The starting design is a 77-residue minibinder that rests its second and third helices against the strands and loops of UDP-3-O-[3-hydroxymyristoyl] glucosamine N-acyltransferase from Microbacterium, possibly just one domain of it. Every structure and binding effect here is a computational prediction, with no experimental measurement behind it.

The target: MGKNYVDIENERGETLRYRKHSNGRGLIAHGAKVHASAMIEAGAYIEPGAHVGAGARIGHGVWVEHDATIGPDVLIAPHAHIASQAAIGAGAKIGVRTYIGERAQVAIGSLIGDDETIQDGEHVATDRRGLRLAA

The starting binder: MDLEEIKKRIEYFLEIAEKNDGERADEIREIAENAMNKFEELEAEGDKESAKAERLIKPIKFLLRRAENYLKQLESE

Predicted starting complex, target first:
């Protein structure tokens, strides 16, 4: 068993400290706010300023970039990438390897499939079967 | 950094992970495999200057930086 934290030097030479989350052992950067009931799987990273709501489940290898907001009860499948300042509405489900672009907004309860790309700044909503609703 | 250099670095970390045991080697392996998956997606992208290609390069560089940090820890053991 290693340390409860890891320090990573970013491209600007600044050292960022991540701590292991008690529910799932994923890495939470200093400055992120993650509800204790959220599950953050090993291999996932939650960056500074990001918020993760109660009951959310963040899969293995997911990268939640700075200032992104993950609503309660959101499911994010493995290897997805939530770019900076993206907002994922409560109860939404994000498929494996899917990219949610910078500042994108995914509406409450939406189902975004595997290997999808939601563009930067895009506002997306789906019905309960995952069919895209018109903007 | 060009794509060939990126691939060589990912392959280097995979080799390090295969020749070592322990928690830190396991972390490097996981990181390098994740990076390789993203690199393969990047290789399939026809336009290497597209927004999609750019969105794949960013997490690859992030992962490589993480692997370097774990490698330093492994070497200090």
């Amino acid at each position: 068993m290693g340390k409860n934290y890891v320090d990573i030097e970013n491209e600007r030479g600044e050292t960022l400290r991540y701590r292991k989350h008690s529910n799932g052992r994923g890495l939470i950067a200093h400055g992120a706010k993650v509800h204790a009931s959220a599950m953050i799987e090993a291999g996932a990273y939650i960056e500074p300023g990001a918020h993760v709501g109660a009951g959310a489940r963040i899969g293995h290898g997911v990268w939640v970039e700075h200032d992104a907001t993950i609503g309660p009860d959101v499911l994010i499948a493995p290897h997805a990438h939530i770019a900076s300042q993206a907002a994922i509405g409560a109860g939404a489900k994000i498929g494996v390897r899917t990219y949610i672009g910078e500042r994108a907004q995914v509406a409450i309860g939406s189902l975004i499939g595997d290997d999808e790309t939601i563009q930067d700044g895009e506002h997306v909503a789906t019905d309960r079967r995952g069919l895209r609703l018109a903007a | 950094m060009d794509l060939e250099e990126i691939k060589k670095r990912i392959e280097y970390f995979l080799e390090i992970a295969e020749k070592n045991d322990g928690e830190r080697a396991d972390e490097i392996r996981e990181i390098a495999e994740n990076a390789m998956n993203k690199f393969e997606e990047l290789e399939a992208e026809g336009d290497k200057e597209s927004a999609k290609a750019e969105r794949l390069i960013k997490p690859i560089k992030f992962l490589l930086r993480r692997a370097e940090n774990y490698l330093k820890q492994l070497e200090s053991e």

Helix 2 meets the target's Lys20, His60 and His79. Helix 3 runs from the target's Tyr99, across Trp63 and Tyr45, to Ile8. Each step alters the parent, the best design so far, and its changes carry forward only if predicted binding improves.

## Step 1: position 55

The binder's Arg55 leans on the target's Tyr99 and hydrogen-bonds to Thr117. What does changing arginine 55 to glutamate do to predicted binding?

It hurts, and no reliable pose emerges. Glutamate is shorter and brings negative charge near the target's Glu65 and Glu102, which probably repel it.

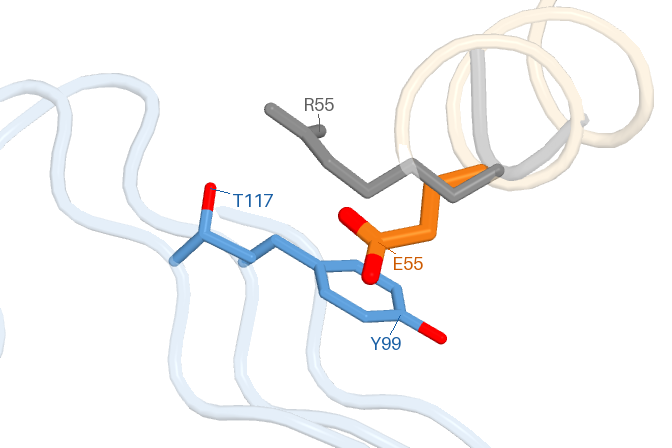
Arginine 55 to glutamate, overlaid on the parent's pose by the target's Tyr99 and Thr117, with the old side chain gray, the new orange and the target blue. Throughout, dashed lines are the polar contacts of just the one model drawn; only those that persist from model to model count as bonds in the text.

## Step 2: positions 34 and 70

Asn34 hydrogen-bonds to the target's His79, while Tyr70 grazes its Val6, Leu27 and Tyr45. Do asparagine 34 to threonine and tyrosine 70 to asparagine worsen predicted binding?

No, it's comparable. Thr34 rests against His79, and Asn70 makes no lasting contact. Neither original interaction seems essential.

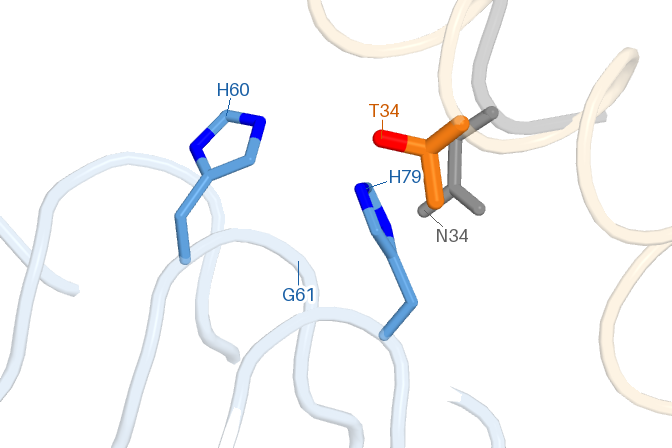
Asparagine 34 to threonine, with the target's His60, Gly61 and His79.

## Step 3: positions 58 and 69

Lys58 lies against the target's Trp63 and forms salt bridges with Glu65 and Glu102. Asn69 touches the target's Ile8. With lysine 58 to leucine and asparagine 69 to lysine, is the modelled binder stronger or weaker?

Weaker, with an uncertain pose. Leucine cannot form salt bridges, though either change could be responsible.

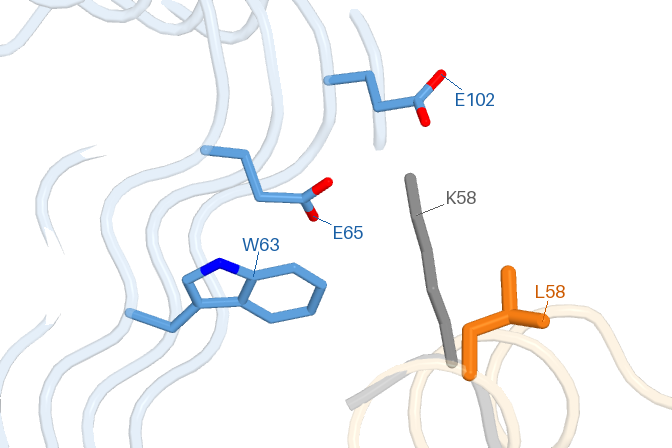
Lysine 58 to leucine, overlaid on the parent's pose by the target's Trp63, Glu65 and Glu102.

## Step 4: positions 34 and 58

Asparagine 34 to glutamine lengthens the partner of the target's His79, and lysine 58 to histidine replaces the partner of its Trp63, Glu65 and Glu102. Should we expect worse binding than the parent's?

Yes, and the placement is doubtful. Histidine, shorter and mostly uncharged, is probably a poor substitute for lysine, but its effect isn't isolated.

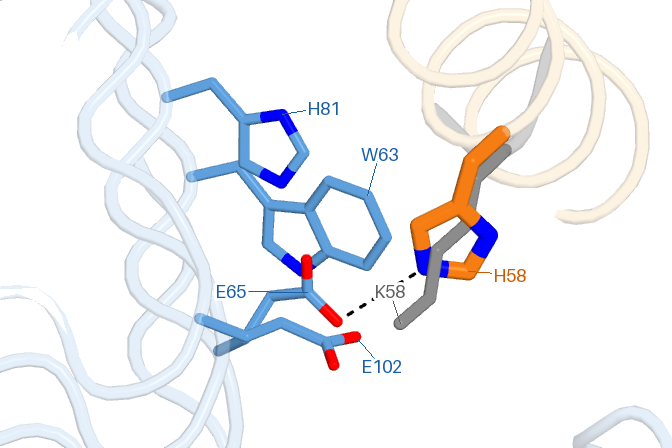
Lysine 58 to histidine, with the target's Trp63, Glu65, His81 and Glu102.

## Step 5: position 38

Lys38 only brushes the target's His79. How does lysine 38 to histidine affect predicted binding?

The effect is neutral. His38 stays just as peripheral, suggesting that little depends on it here, and the binder's Asn37 settles against His79.

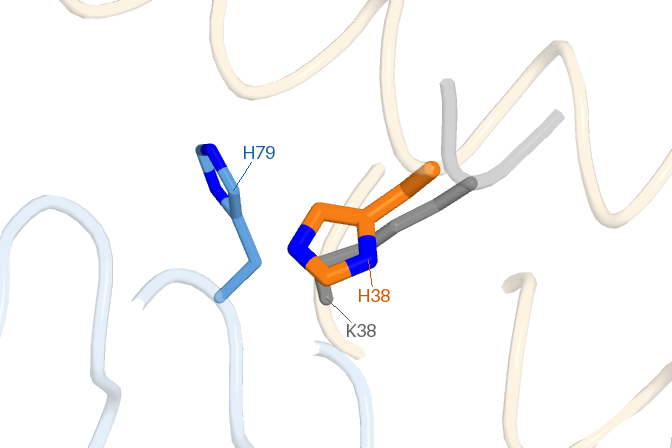
Lysine 38 to histidine, beside the target's His79.

## Step 6: position 69

Asn69 sits against the target's Ile8. Is asparagine 69 to leucine predicted to bind worse than the parent?

Yes, and it finds no dependable pose. Leucine looks a natural match for isoleucine, but this strand also offers polar backbone and the acidic Asp7 and Glu9, which may disfavor a greasy neighbor.

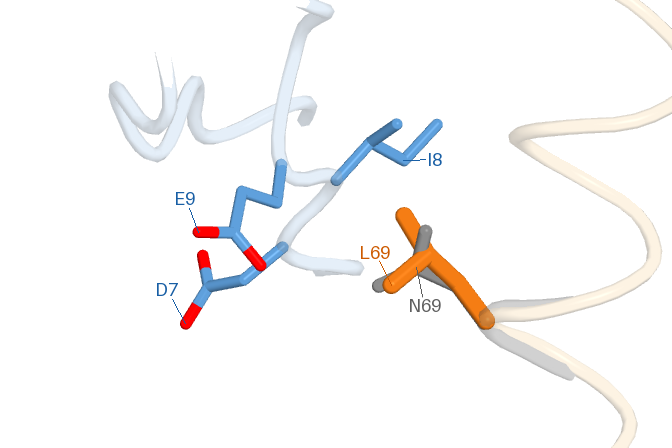
Asparagine 69 to leucine, overlaid on the parent's pose by the target's Asp7, Ile8 and Glu9.

## Step 7: positions 34 and 58

Asn34 bonds to the target's His79, and Lys58 reaches its Trp63, Glu65 and Glu102. Do asparagine 34 to histidine and lysine 58 to valine make a stronger or weaker predicted binder?

Weaker, without a trustworthy pose. Every replacement of Lys58 has cost something, which points to its charge and reach, although each came with another change.

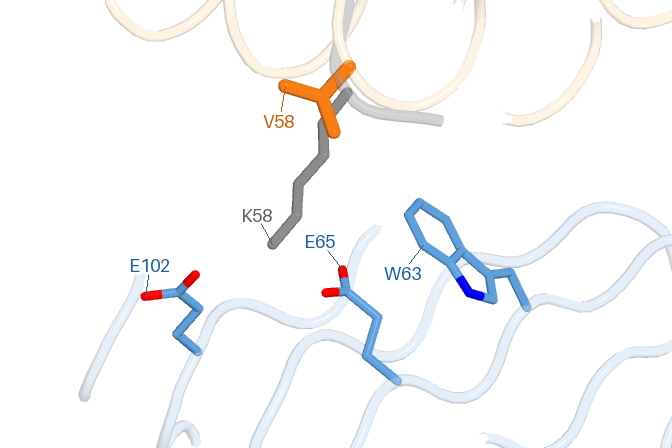
Lysine 58 to valine, with the target's Trp63, Glu65 and Glu102.

## Step 8: positions 23 and 62

Glu23 forms a salt bridge with the target's Lys20, and Phe62 nestles against its Tyr45 and Trp63. Should glutamate 23 to phenylalanine with phenylalanine 62 to alanine bind worse?

Yes, the prediction is worse and the pose unresolved. Alanine probably leaves a gap by the aromatic rings, and the lost charge may contribute.

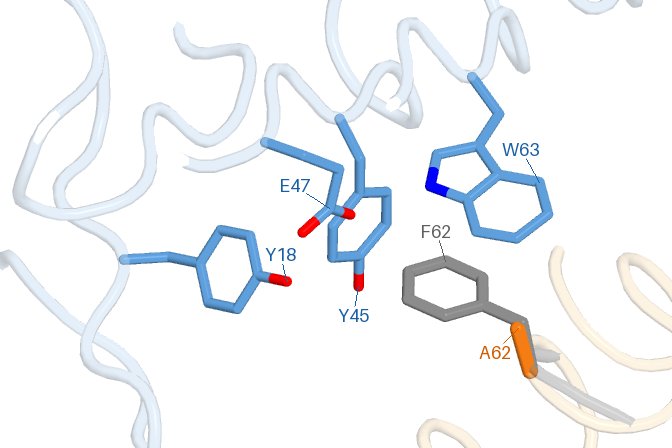
Phenylalanine 62 to alanine, overlaid on the parent's pose by the target's Tyr18, Tyr45, Glu47 and Trp63.

## Step 9: positions 30 and 62

Glu30 touches the target's His60, while Phe62 meets its Tyr45 and Trp63. What is the predicted effect of glutamate 30 to lysine plus phenylalanine 62 to tyrosine?

Negative, with no convincing placement. The added hydroxyl may fit badly, or the charge reversal may be at fault.

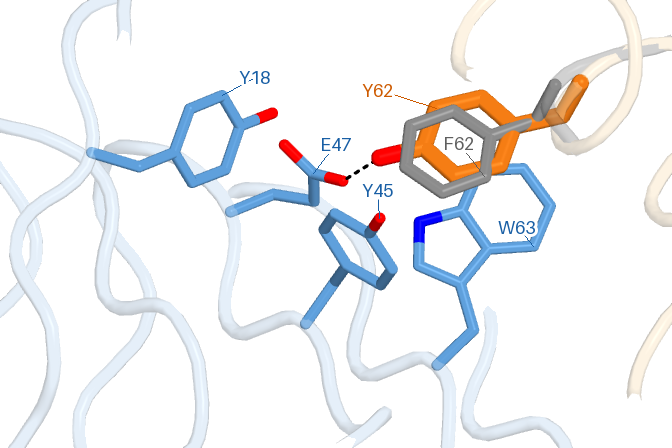
Phenylalanine 62 to tyrosine, among the target's Tyr18, Tyr45, Glu47 and Trp63.

## Step 10: position 62

This time only the ring against the target's Tyr45 and Trp63 changes. Does phenylalanine 62 to leucine worsen modelled binding?

Yes, and the pose is unreliable. Leucine is hydrophobic too, so the site appears to need phenylalanine's broad, flat shape.

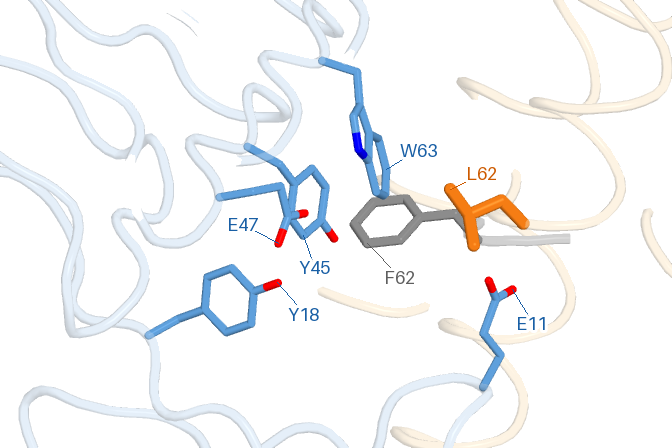
Phenylalanine 62 to leucine, with the target's Glu11, Tyr18, Tyr45, Glu47 and Trp63.

## Step 11: position 66

Arg66 lies across the target's Ile8 and Tyr45. Does arginine 66 to isoleucine give a stronger or weaker predicted binder?

Stronger, so this becomes the parent. Ile66 keeps both partners, and the binder's Lys72 gains a salt bridge with the target's Glu9. Isoleucine likely covers this nonpolar patch without the cost of burying a charge.

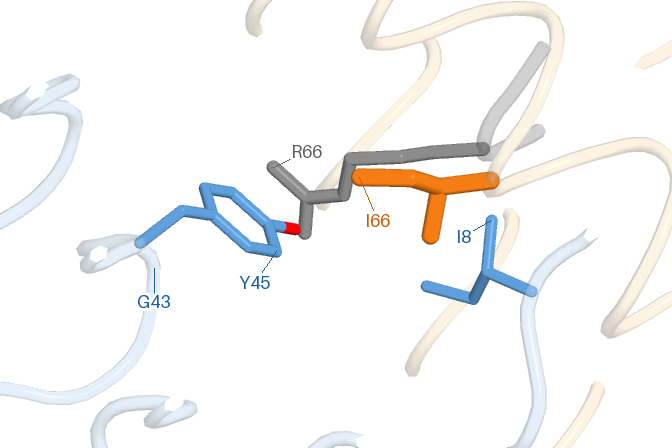
Arginine 66 to isoleucine, with the target's Ile8, Gly43 and Tyr45.

## Step 12: positions 24 and 37

Neither Arg24 nor Asn37 contacts the target consistently. Should we expect arginine 24 to tyrosine with asparagine 37 to valine to bind worse?

No, the prediction improves, and both carry forward. Tyr24 skims the target's Met1 and Gly2, Val37 presses against His79, and the binder's Lys38 hydrogen-bonds to that histidine. Glu23 loses its salt bridge with the target's Lys20. Added packing may explain the gain, but the credit can't be divided.

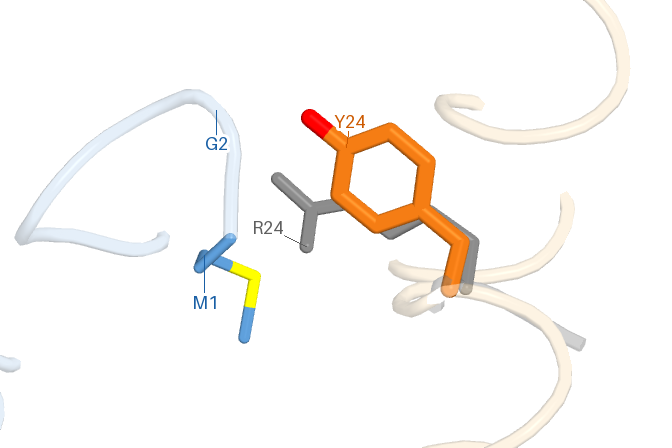
Arginine 24 to tyrosine, near the target's Met1 and Gly2.

## Step 13: positions 55 and 66

Arg55 engages the target's Tyr99 and Thr117, and Ile66 covers its Ile8 and Tyr45. What do arginine 55 to glutamine and isoleucine 66 to tyrosine do to predicted binding?

They weaken it. Gln55 keeps Tyr99 and hydrogen-bonds to the target's His81, while Tyr66 spreads onto Val6 and Leu27. However, the binder's Lys58 leaves Trp63 and Lys38 loses its bond to His79. The new contacts may come at the expense of better ones.

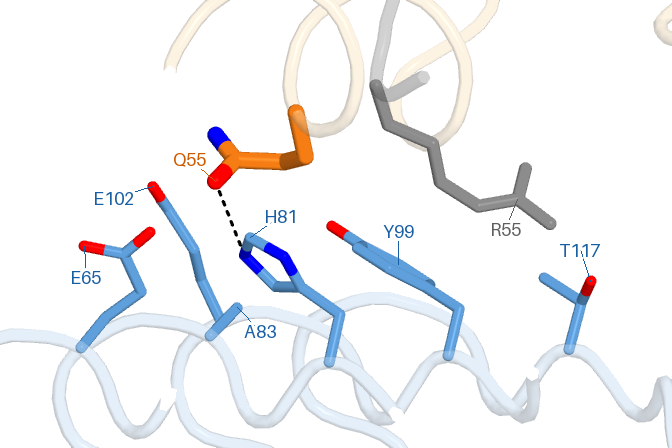
Arginine 55 to glutamine, with the target's Glu65, His81, Tyr99, Glu102 and Thr117.

## Step 14: position 63

The binder's Leu63 rests on the target's Tyr45. Is leucine 63 to valine predicted to be worse than the parent?

Yes, far worse. Val63 still touches Tyr45, Glu27 gains a salt bridge with the target's Arg25, and Arg55 loses its bond to Thr117. These shifts hardly explain so large a drop. Valine's shorter reach and poorer fit in helices may matter.

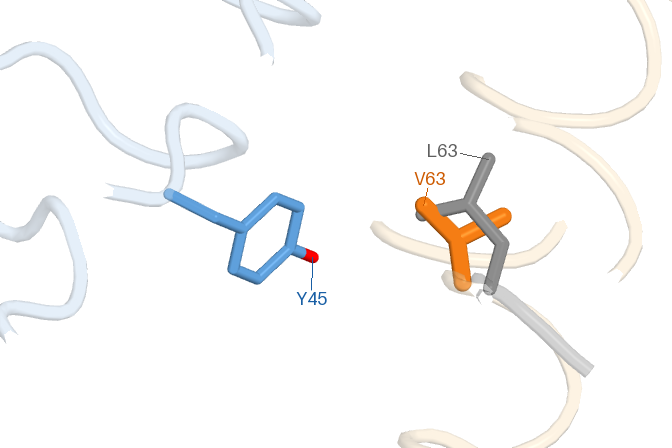
Leucine 63 to valine, against the target's Tyr45.

## Step 15: positions 59 and 66

Pro59 touches the target's Trp63, and Ile66 its Ile8 and Tyr45. With proline 59 to serine and isoleucine 66 to valine, is modelled binding stronger or weaker?

Weaker. Both keep their partners, but Lys38 loses hydrogen bonds to the target's His79 and Gly61 backbone. Smaller side chains probably fill the interface less snugly.

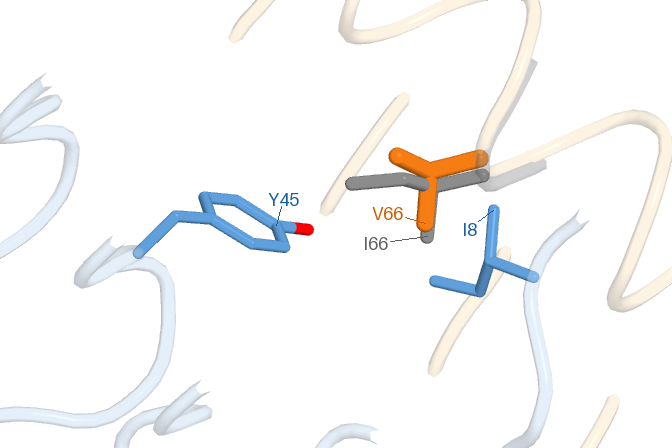
Isoleucine 66 to valine, with the target's Ile8 and Tyr45.

## Step 16: positions 23 and 73

Glu23 now hydrogen-bonds to the backbone of the target's Gly2, while Gln73 has no regular partner. Should glutamate 23 to arginine with glutamine 73 to asparagine bind worse?

No, the prediction is about the same, and the parent stays. Arg23 loses steady contact and Asn73 grazes the target's Val6 and Asp7, suggesting that these edges are tolerant.

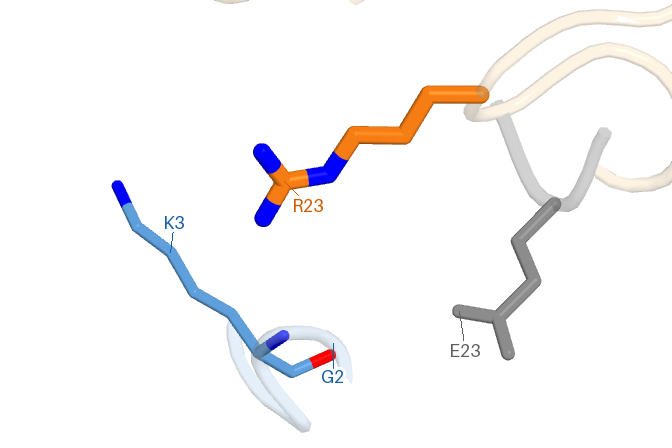
Glutamate 23 to arginine, with the parent overlaid on the new pose by the target's Gly2 and Lys3.

## Step 17: positions 62 and 73

Phe62 now contacts the target's Tyr18, Tyr45, Glu47 and Trp63, and Gln73 remains free. What is the predicted effect of phenylalanine 62 to leucine plus glutamine 73 to glycine?

Negative. Leu62 retains only Trp63, echoing the poor result of step 10. Gly73 has no stable contact and may also loosen the helix.

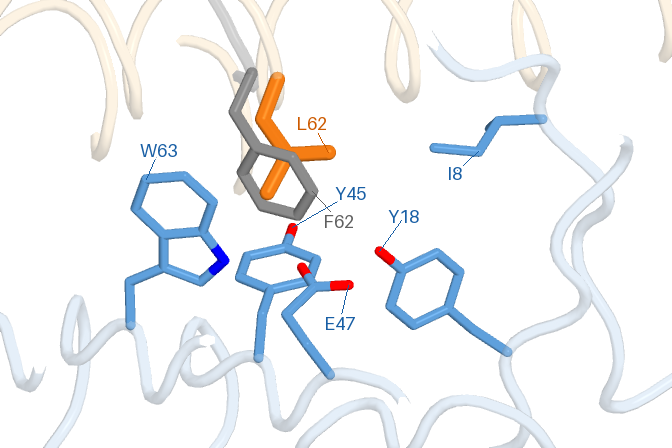
Phenylalanine 62 to leucine, with the target's Ile8, Tyr18, Tyr45, Glu47 and Trp63.

## Step 18: positions 59 and 69

Pro59 sits on the target's Trp63, and Asn69 on its Ile8. Do proline 59 to phenylalanine and asparagine 69 to serine worsen predicted binding?

No, they improve it, and both are kept. Phe59 spans the target's Trp63 and His81, Ser69 hydrogen-bonds to the Asp7 backbone, and Lys38 shifts its bonding to the His79 backbone. A ring plausibly fills more space than proline, while serine suits the strand's polar edge, but neither change is tested alone.

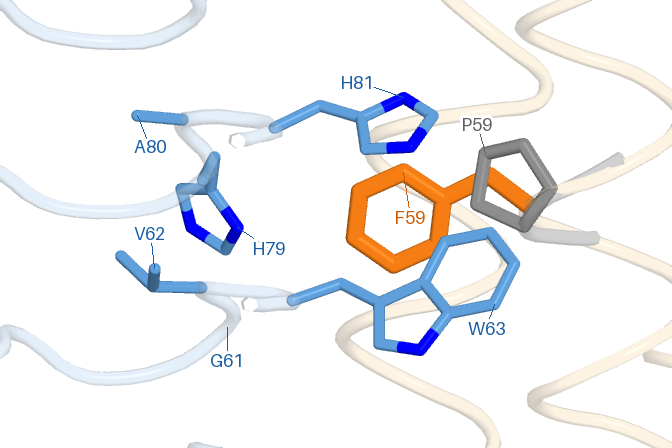
Proline 59 to phenylalanine, with the target's Trp63, His79 and His81.

## What the target wants

The best design combines Tyr24, Val37, Phe59, Ile66 and Ser69. It is predicted to bind far better than the start, with a confidently modelled interface.

Its sequence: MDLEEIKKRIEYFLEIAEKNDGEYADEIREIAENAMVKFEELEAEGDKESAKAERLIKFIKFLLRIAESYLKQLESE

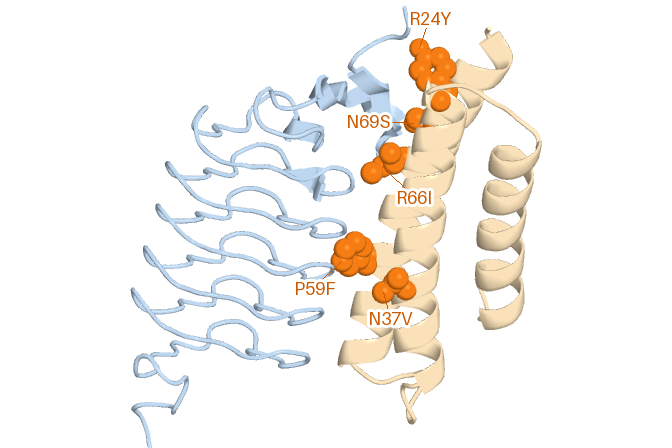
The final complex, with the target pale blue, the binder pale orange and side chains that differ from the start as orange spheres.

The predictions favor a hydrophobic core on helix 3: phenylalanine at 62 against the target's Tyr45 and Trp63, leucine at 63 on Tyr45, and isoleucine at 66 over Ile8 and Tyr45. Phenylalanine at 59 extends it to His81, though the evidence comes from a paired change.

Around that core, they favor long, positive side chains at 55 and 58, near the target's Tyr99 and Glu65, and a small polar one at 69 for the Asp7 backbone. On helix 2, valine at 37 against the target's His79 and tyrosine at 24, bonded to the Lys3 backbone, are favored as a pair.

The predictions argue against shrinking 62 or 63, placing an acid at 55 or leucine at 69, and probably removing the charge at 58. Extra contacts are no guarantee of improvement if they displace the ones that hold the helices in place.